Scientist: The target is a LysM domain protein from Enterococcus: MAKEKKASSKEENKKELSKTTQKTIHTVSEGETASEIATRYHMSLRKLLDLNELESSNQVTEGIRLLVE

The starting binder is a nanobody, with residues numbered sequentially along each chain: QVQLVESGGGLVQAGGSLRLSCAASGSTVSDLTMGWYRQAPGKQRELVAAIIAYDLERYGDFVKGRFTISRGNAKNTVYLQMNSLSVEDTAVYYCAARDFDSSSRRYRYWGQGTQVTVSS

Structure prediction before any mutation:
């Protein structure tokens, strides 16, 4: 179920193609692991890492901001 | 179609700094995930830095706080500020781009590369 914000620009088709899925930011808490975060947001660990340009889960450390779906 | 042009490479003494630029055309840099990769002779290409949605920044482990990626939307350009350079940073540096919400890390667009050489 995609819900979109206001598409009132000349770039609507491009935005619709690129931005149909809304994403939020999750700030990593002390001791929180990438696997726990992926599970919370119903994502595979690989997808979480790929979305965020991370190569391994040990790069997910306290304070980093992650894109999540 | 997106085109990427790197500049700012060159020869620098160890401990010095360089600023690389990647000018984009054919798309707006704020709509792309953009990154810098490097490859030294005999080594695999490795991620140096990436800037993704909401200007979130990512860095390869070897960067250790020495480099900063940024996005200059007014000039449709992405920058890499490299400080505290050492001889191990000698490589060809490539700018690359892909769509924000691609579920694949496969970069579609690549620049020609710019040589960075750090002398001791």
């Amino acid at each position: 179920m995609a819900k979109e914000k206001k598409a009132s620009s000349k770039e609507e088709n491009k935005k619709e193609l690129s931005k149909t899925t809304q994403k939020t930011i999750h700030t990593v808490s002390e001791g929180e692991t990438a696997s726990e975060i992926a599970t919370r947001y119903h994502m595979s660990l690989r997808k979480l890492l790929d979305l965020n340009e991370l190569e391994s889960s040990n790069q997910v450390t306290e304070g980093i901001r992650l894109l999540v779906e | 179609q997106v085109q990427l042009v790197e500049s700012g490479g060159g020869l620098v003494q160890a401990g010095g700094s360089l600023r690389l630029s990647c000018a984009a055309s054919g798309s707006t840099v704020s709509d792309l995930t953009m990154g810098w990769y490097r490859q030294a002779p005999g080594k695999q290409r490795e991620l140096v830095a990436a800037i993704i949605a909401y200007d979130l920044e990512r860095y390869g482990d070897f960067v250790k706080g020495r480099f900063t990626i940024s996005r200059g939307n007014a000039k449709n350009t992405v920058y890499l500020q490299m400080n505290s350079l050492s001889v191990e940073d000698t490589a060809v540096y490539y700018c690359a781009a892909r769509d924000f919400d691609s579920s694949s890390r496969r970069y579609r667009y690549w620049g020609q590369g710019t040589q960075v050489t750090v002398s001791s």

Colleague: All structures and outcomes here are computed predictions, not measurements.

Scientist: Binder R105, in CDR3, touches target D50, hydrogen-bonds to the L54 backbone and pairs with E55. Say whether R105Y raises binding.

Colleague: It does in the prediction, and this variant becomes the parent. The tyrosine lies against target K47, D50 and L51 and hydrogen-bonds to E69. Its ring probably suits the nonpolar parts of this helical patch.

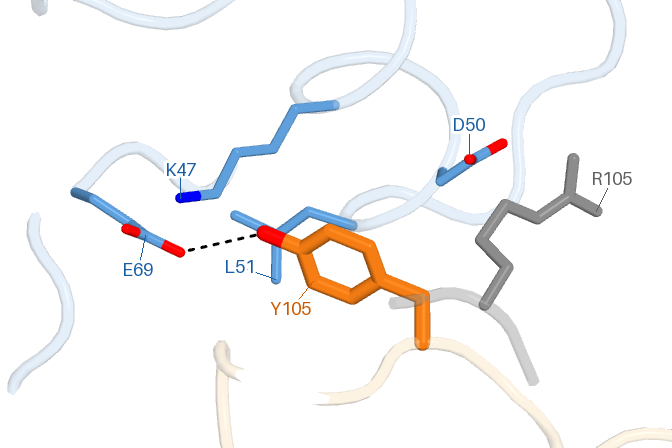
R105Y beside target K47, D50, L51 and E69, with the old side chain gray, the new one orange and the target blue. In every panel, a dashed line is a polar contact in that particular model; the discussion ignores those that don't recur across predictions.

Scientist: Binder L56, in CDR2, touches target R65 and L67, while S103, in CDR3, has no steady partner. Does L56I/S103P make a weaker binder?

Colleague: Not weaker; predicted stronger, in fact, so both mutations carry forward. I56 keeps target R65, and P103 makes no lasting contact. The contacts don't explain the gain, and neither mutation can be credited alone.

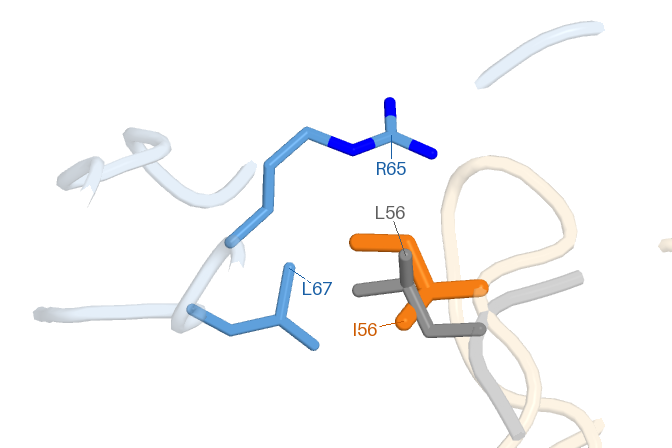
L56I beside target R65 and L67.

Scientist: Binder R98, in CDR3, forms a salt bridge with target E53 and hydrogen-bonds to the D50 and L51 backbones. True or false: R98S would boost affinity.

Colleague: False; predicted affinity drops sharply. Serine holds nothing steadily and the binder shifts, probably because it lacks arginine's reach and charge.

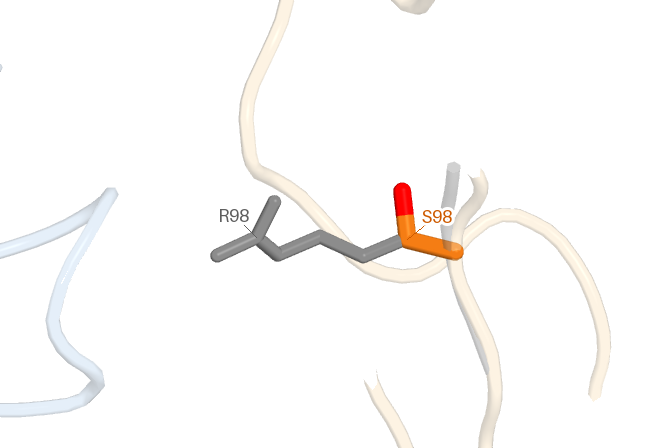
R98S, with no target residue near enough to draw.

Scientist: Binder A53, in CDR2, rests against target L67. How does A53Q look?

Colleague: Promising: modelled binding improves, making this the new parent. Glutamine hydrogen-bonds to target K23 and the T21 backbone, and binder Y54 and D101 gain contacts on that same loop. A longer polar side chain seems to bridge a gap that alanine cannot.

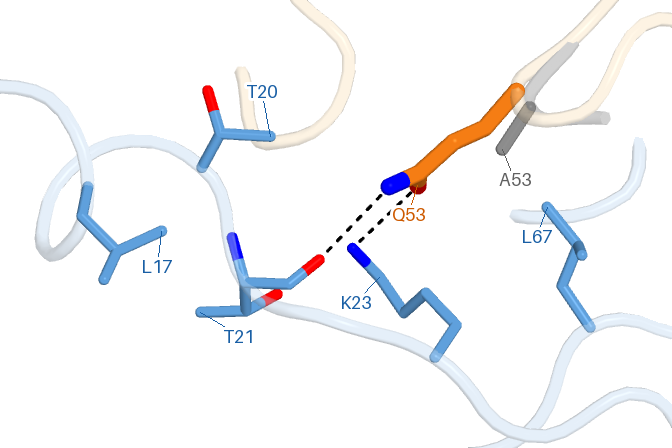
A53Q near target T21, K23 and L67.

Scientist: Binder R58, in CDR2, hydrogen-bonds to target N52 and the N52 and R65 backbones, and touches E53 and L54. Does R58S strengthen binding?

Colleague: No, predicted binding gets weaker. Serine keeps the bond to the target's N52 backbone and the E53 contact, but is apparently too short for the rest of the network.

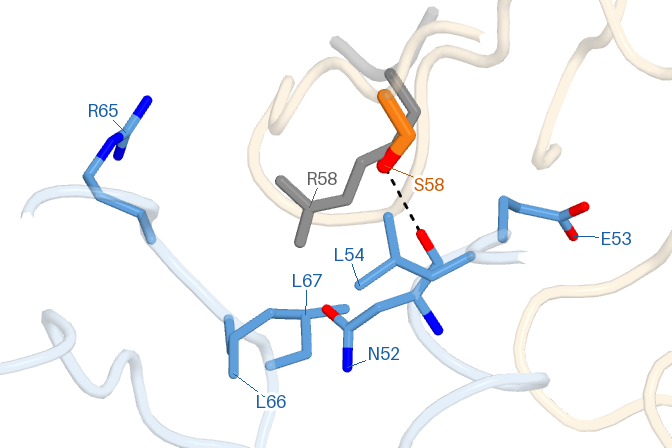
R58S beside target N52, E53, L54 and R65.

Scientist: In this parent, binder R98 holds target E53 and the L51 backbone. Say whether R98S raises binding here.

Colleague: It doesn't; it lowers predicted binding. Serine again finds no partner, and binder Y105 loses target K47 and L51, suggesting that the arginine also steadies neighboring contacts.

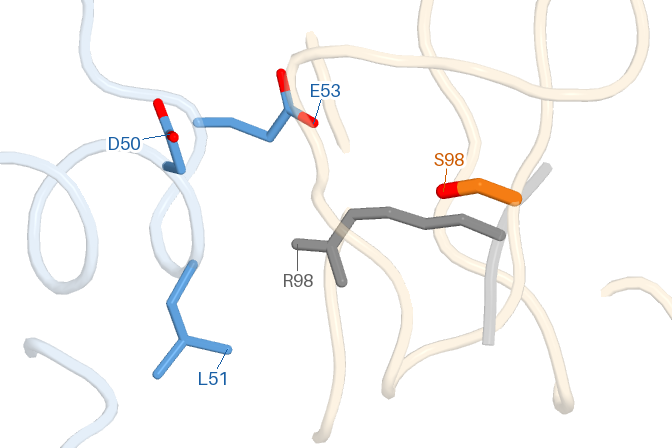
R98S near target D50, L51 and E53.

Scientist: Binder I56 now touches target I25, R65 and L67. Might I56E make a weaker binder?

Colleague: Not weaker, just about equivalent in the model, so the parent stays. Glutamate keeps target R65 and L67 and forms a salt bridge with R65, which may offset the lost I25 contact.

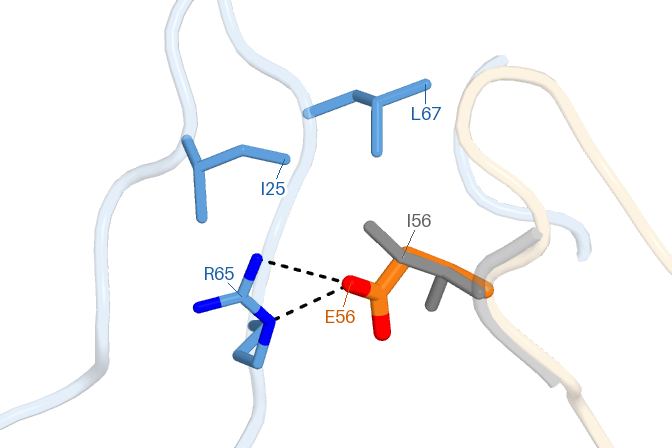
I56E beside target I25, R65 and L67.

Scientist: Binder Y105 covers target K47, D50 and L51 and bonds to E69. True or false: Y105V would boost affinity.

Colleague: False; computed affinity goes down. Valine only grazes target D50, so being hydrophobic is probably insufficient without the length to reach the helix.

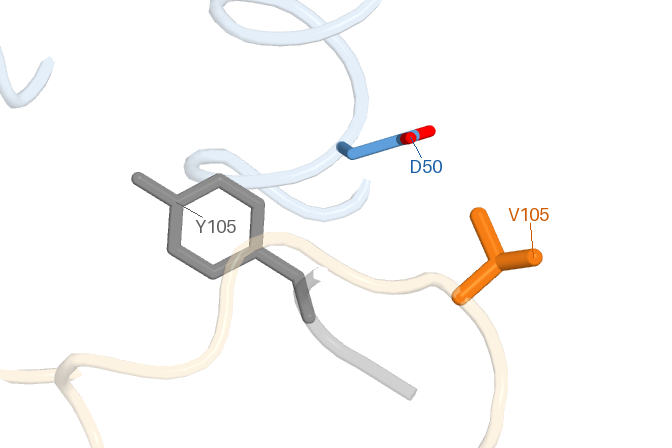
Y105V beside target D50.

Scientist: Binder Q53 hydrogen-bonds to target K23 and the T21 backbone. How does Q53S look?

Colleague: Poor; predicted binding deteriorates greatly. Serine settles against target L67, both bonds vanish, and the loop contacts that binder Y54 and D101 gained go too. Polarity without reach seems inadequate.

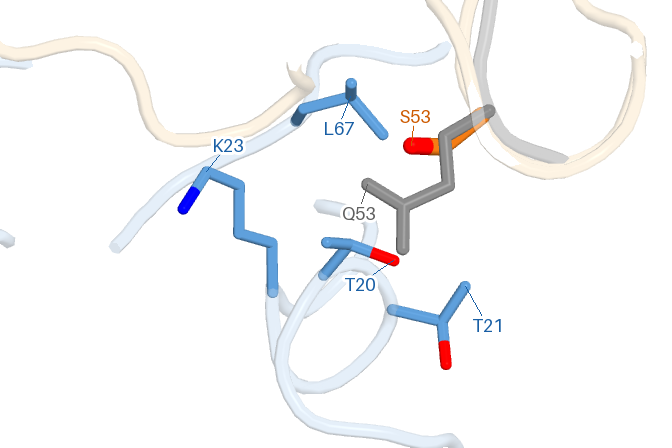
Q53S near target T21, K23 and L67.

Scientist: Back to binder Y105, against the target's helix and E69. Does Y105L strengthen binding?

Colleague: No, predicted binding stays about the same, and the parent keeps tyrosine. Leucine touches target D50 and L51 without bonding to E69, which suggests that covering the helix matters more than that bond.

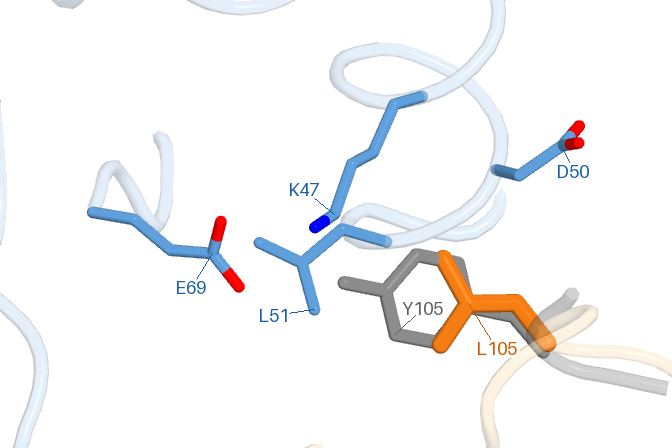
Y105L near target K47, D50, L51 and E69.

Scientist: In CDR2, binder I52 sits against target N52, E53 and L67. Binder Y54 touches target K23, I25 and L67 and bonds to the K23 backbone. Say whether I52K/Y54M raises binding.

Colleague: It doesn't; it lowers modelled binding steeply. Lysine forms a salt bridge with target E53, but methionine keeps only I25, and binder R58 loses a bond to target N52. Crowding a charge into the interface or removing the ring could each be responsible.

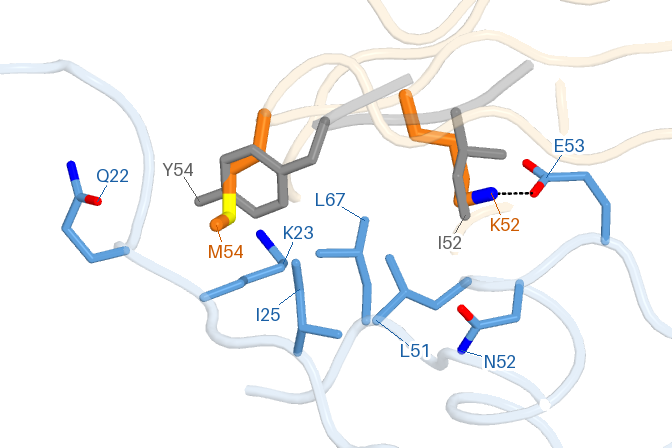
I52K/Y54M near target K23, I25, N52, E53 and L67.

Scientist: Binder R98 pairs with target E53 and bonds to the L51 backbone. I wonder whether R98F makes a weaker binder.

Colleague: Yes, a weaker binder is predicted. Phenylalanine touches target E53, but both polar links disappear and the pose moves. Bulk apparently cannot replace charge and hydrogen bonding.

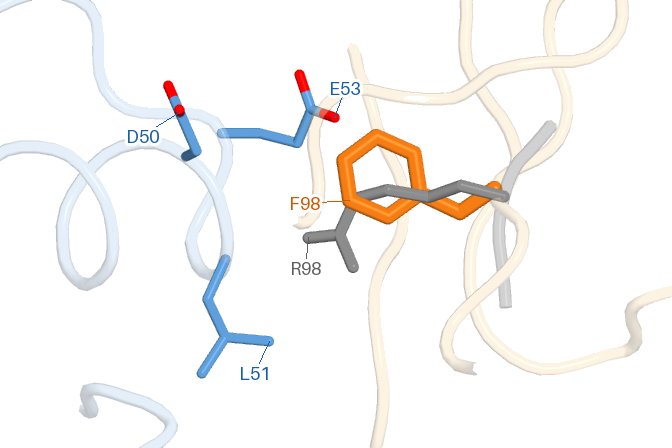
R98F near target D50, L51 and E53.

Scientist: Binder I52 contacts target N52, E53 and L67, while binder S104, in CDR3, just brushes target D50. True or false: I52E/S104T would boost affinity.

Colleague: False; expected affinity falls a long way. There is no reliable pose to read contacts from. Repulsion between the new glutamate and target E53 is plausible, but neither mutation is isolated.

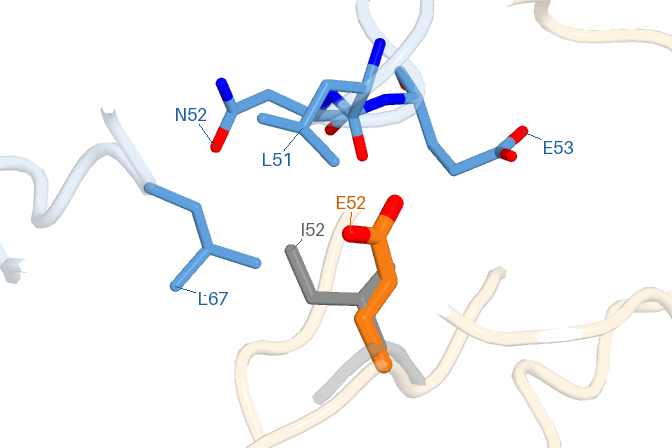
I52E laid onto the parent's pose, near target L51, N52, E53 and L67.

Scientist: Binder Q53 links to target K23 and the T21 backbone. How does Q53E look?

Colleague: Unremarkable, with predicted binding essentially unchanged, so glutamine stays. Glutamate forms a salt bridge with target K23 and touches L67, though some nearby contacts lapse. Reaching K23 may be what sets both residues above alanine and serine.

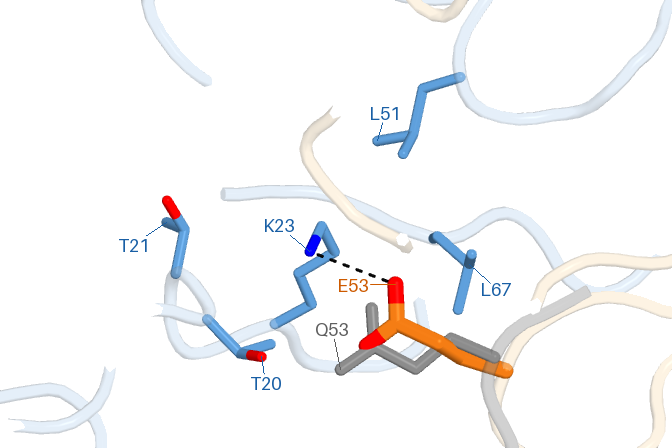
Q53E near target T21, K23 and L67.

Scientist: Binder Y54 lies on target K23, I25 and L67, and binder Y105 on target K47, D50 and L51. Does Y54G/Y105L strengthen binding?

Colleague: No, computed binding gets far weaker. Leucine still covers the helix, but glycine merely skims target R65. Since Y105L alone is about neutral, losing the Y54 ring is the likely cause.

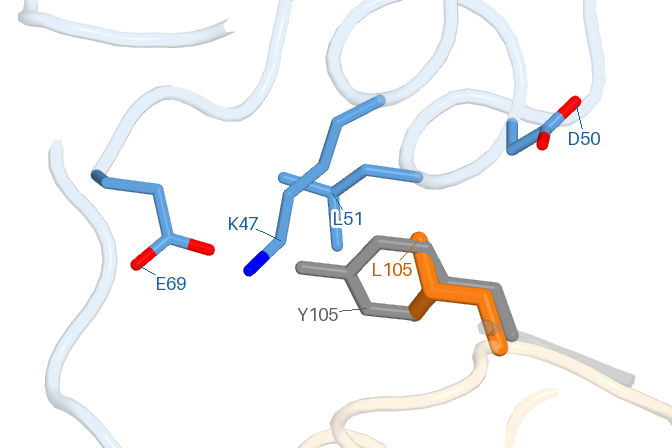
Y105L, from Y54G/Y105L, near target K47, D50, L51 and E69.

Scientist: Binder Q53 holds target T21 and K23, and binder Y105 the helix and E69. Does Q53T/Y105D make a weaker binder?

Colleague: Yes, much weaker by prediction, with no trustworthy pose. Threonine may be too short for the loop, and aspartate may be repelled by target D50 and E69, but their effects cannot be separated.

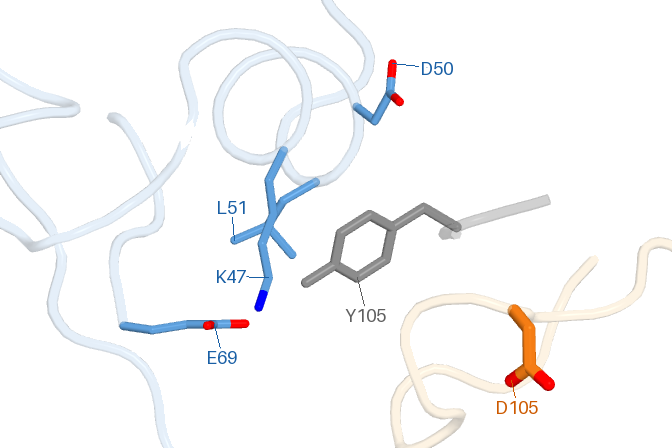
Y105D laid onto the parent's pose, near target K47, D50, L51 and E69.

Scientist: Binder R98 grips target E53 and the L51 backbone, while its CDR3 neighbor F100 lightly touches target T20 and L51. True or false: R98T/F100R would boost affinity.

Colleague: False; predicted affinity plunges. Neither new residue keeps a steady contact, so an arginine nearby apparently cannot stand in for R98. That fits the other losses at 98, although F100R may contribute.

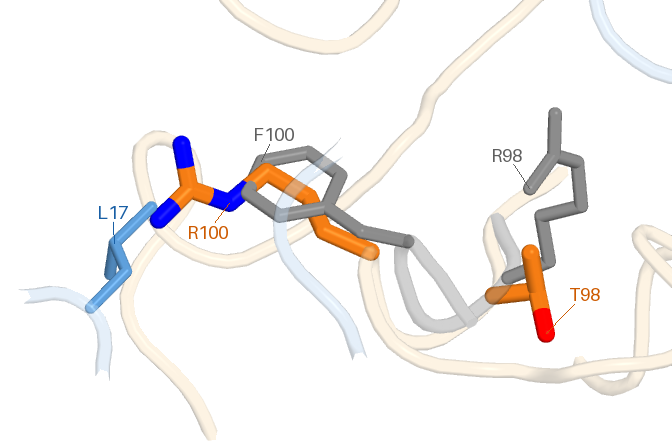
R98T/F100R near target L17.

Scientist: Binder T28, in CDR1, has no regular contact with the target. How does T28S look?

Colleague: Unremarkable: modelled binding stays about level, and the parent stands. Serine has no partner either, as one might expect of a conservative mutation outside the interface.

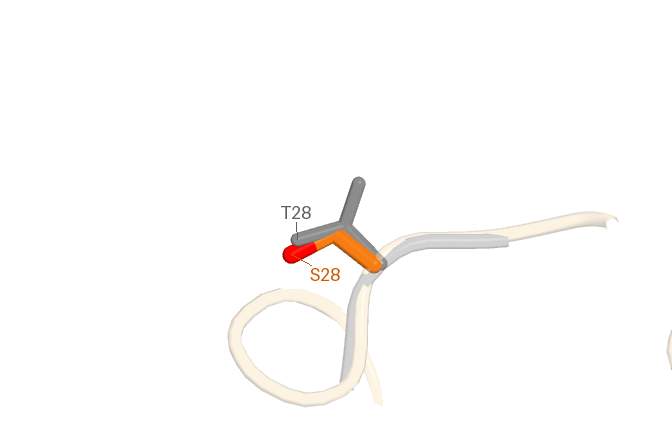
T28S, with no target residue near enough to draw.

Scientist: Which design is best overall?

Colleague: The one carrying A53Q/L56I/S103P/R105Y, which has a confidently modelled interface and is predicted to bind far better than the start: QVQLVESGGGLVQAGGSLRLSCAASGSTVSDLTMGWYRQAPGKQRELVAAIIQYDIERYGDFVKGRFTISRGNAKNTVYLQMNSLSVEDTAVYYCAARDFDSPSYRYRYWGQGTQVTVSS

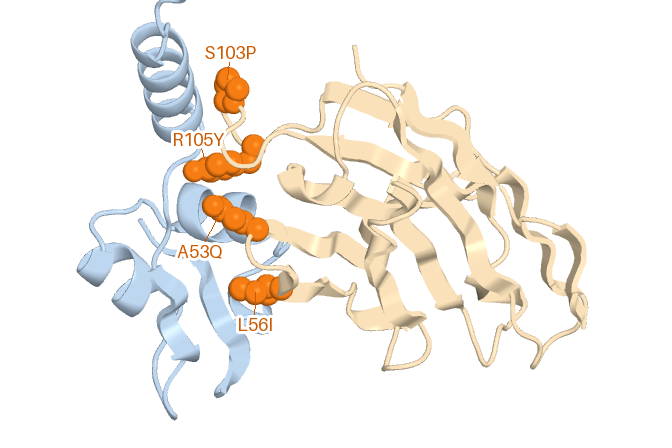
The final complex, with the target pale blue, the binder pale orange and the mutated side chains as orange spheres.

Scientist: What does this target want from a binder?

Colleague: The predictions favor surrounding target E53, with binder R98 supplying the countercharge, Y107 a hydrogen bond and I52 a nonpolar surface, while R58 bonds to target N52 and the R65 backbone. On one side, they favor an aromatic ring at binder 54 against target I25 and L67, and glutamine or glutamate at binder 53 to reach target K23. On the helix, they favor tyrosine or leucine at binder 105 to cover target D50 and L51.

Binder 56 accepts isoleucine or glutamate, and 28 threonine or serine. The predictions argue against replacing R98 and against short side chains at binder 53, 54, 58 or 105. A charge at binder 52 or an acid at 105 also looks risky, though that evidence comes only from paired mutations.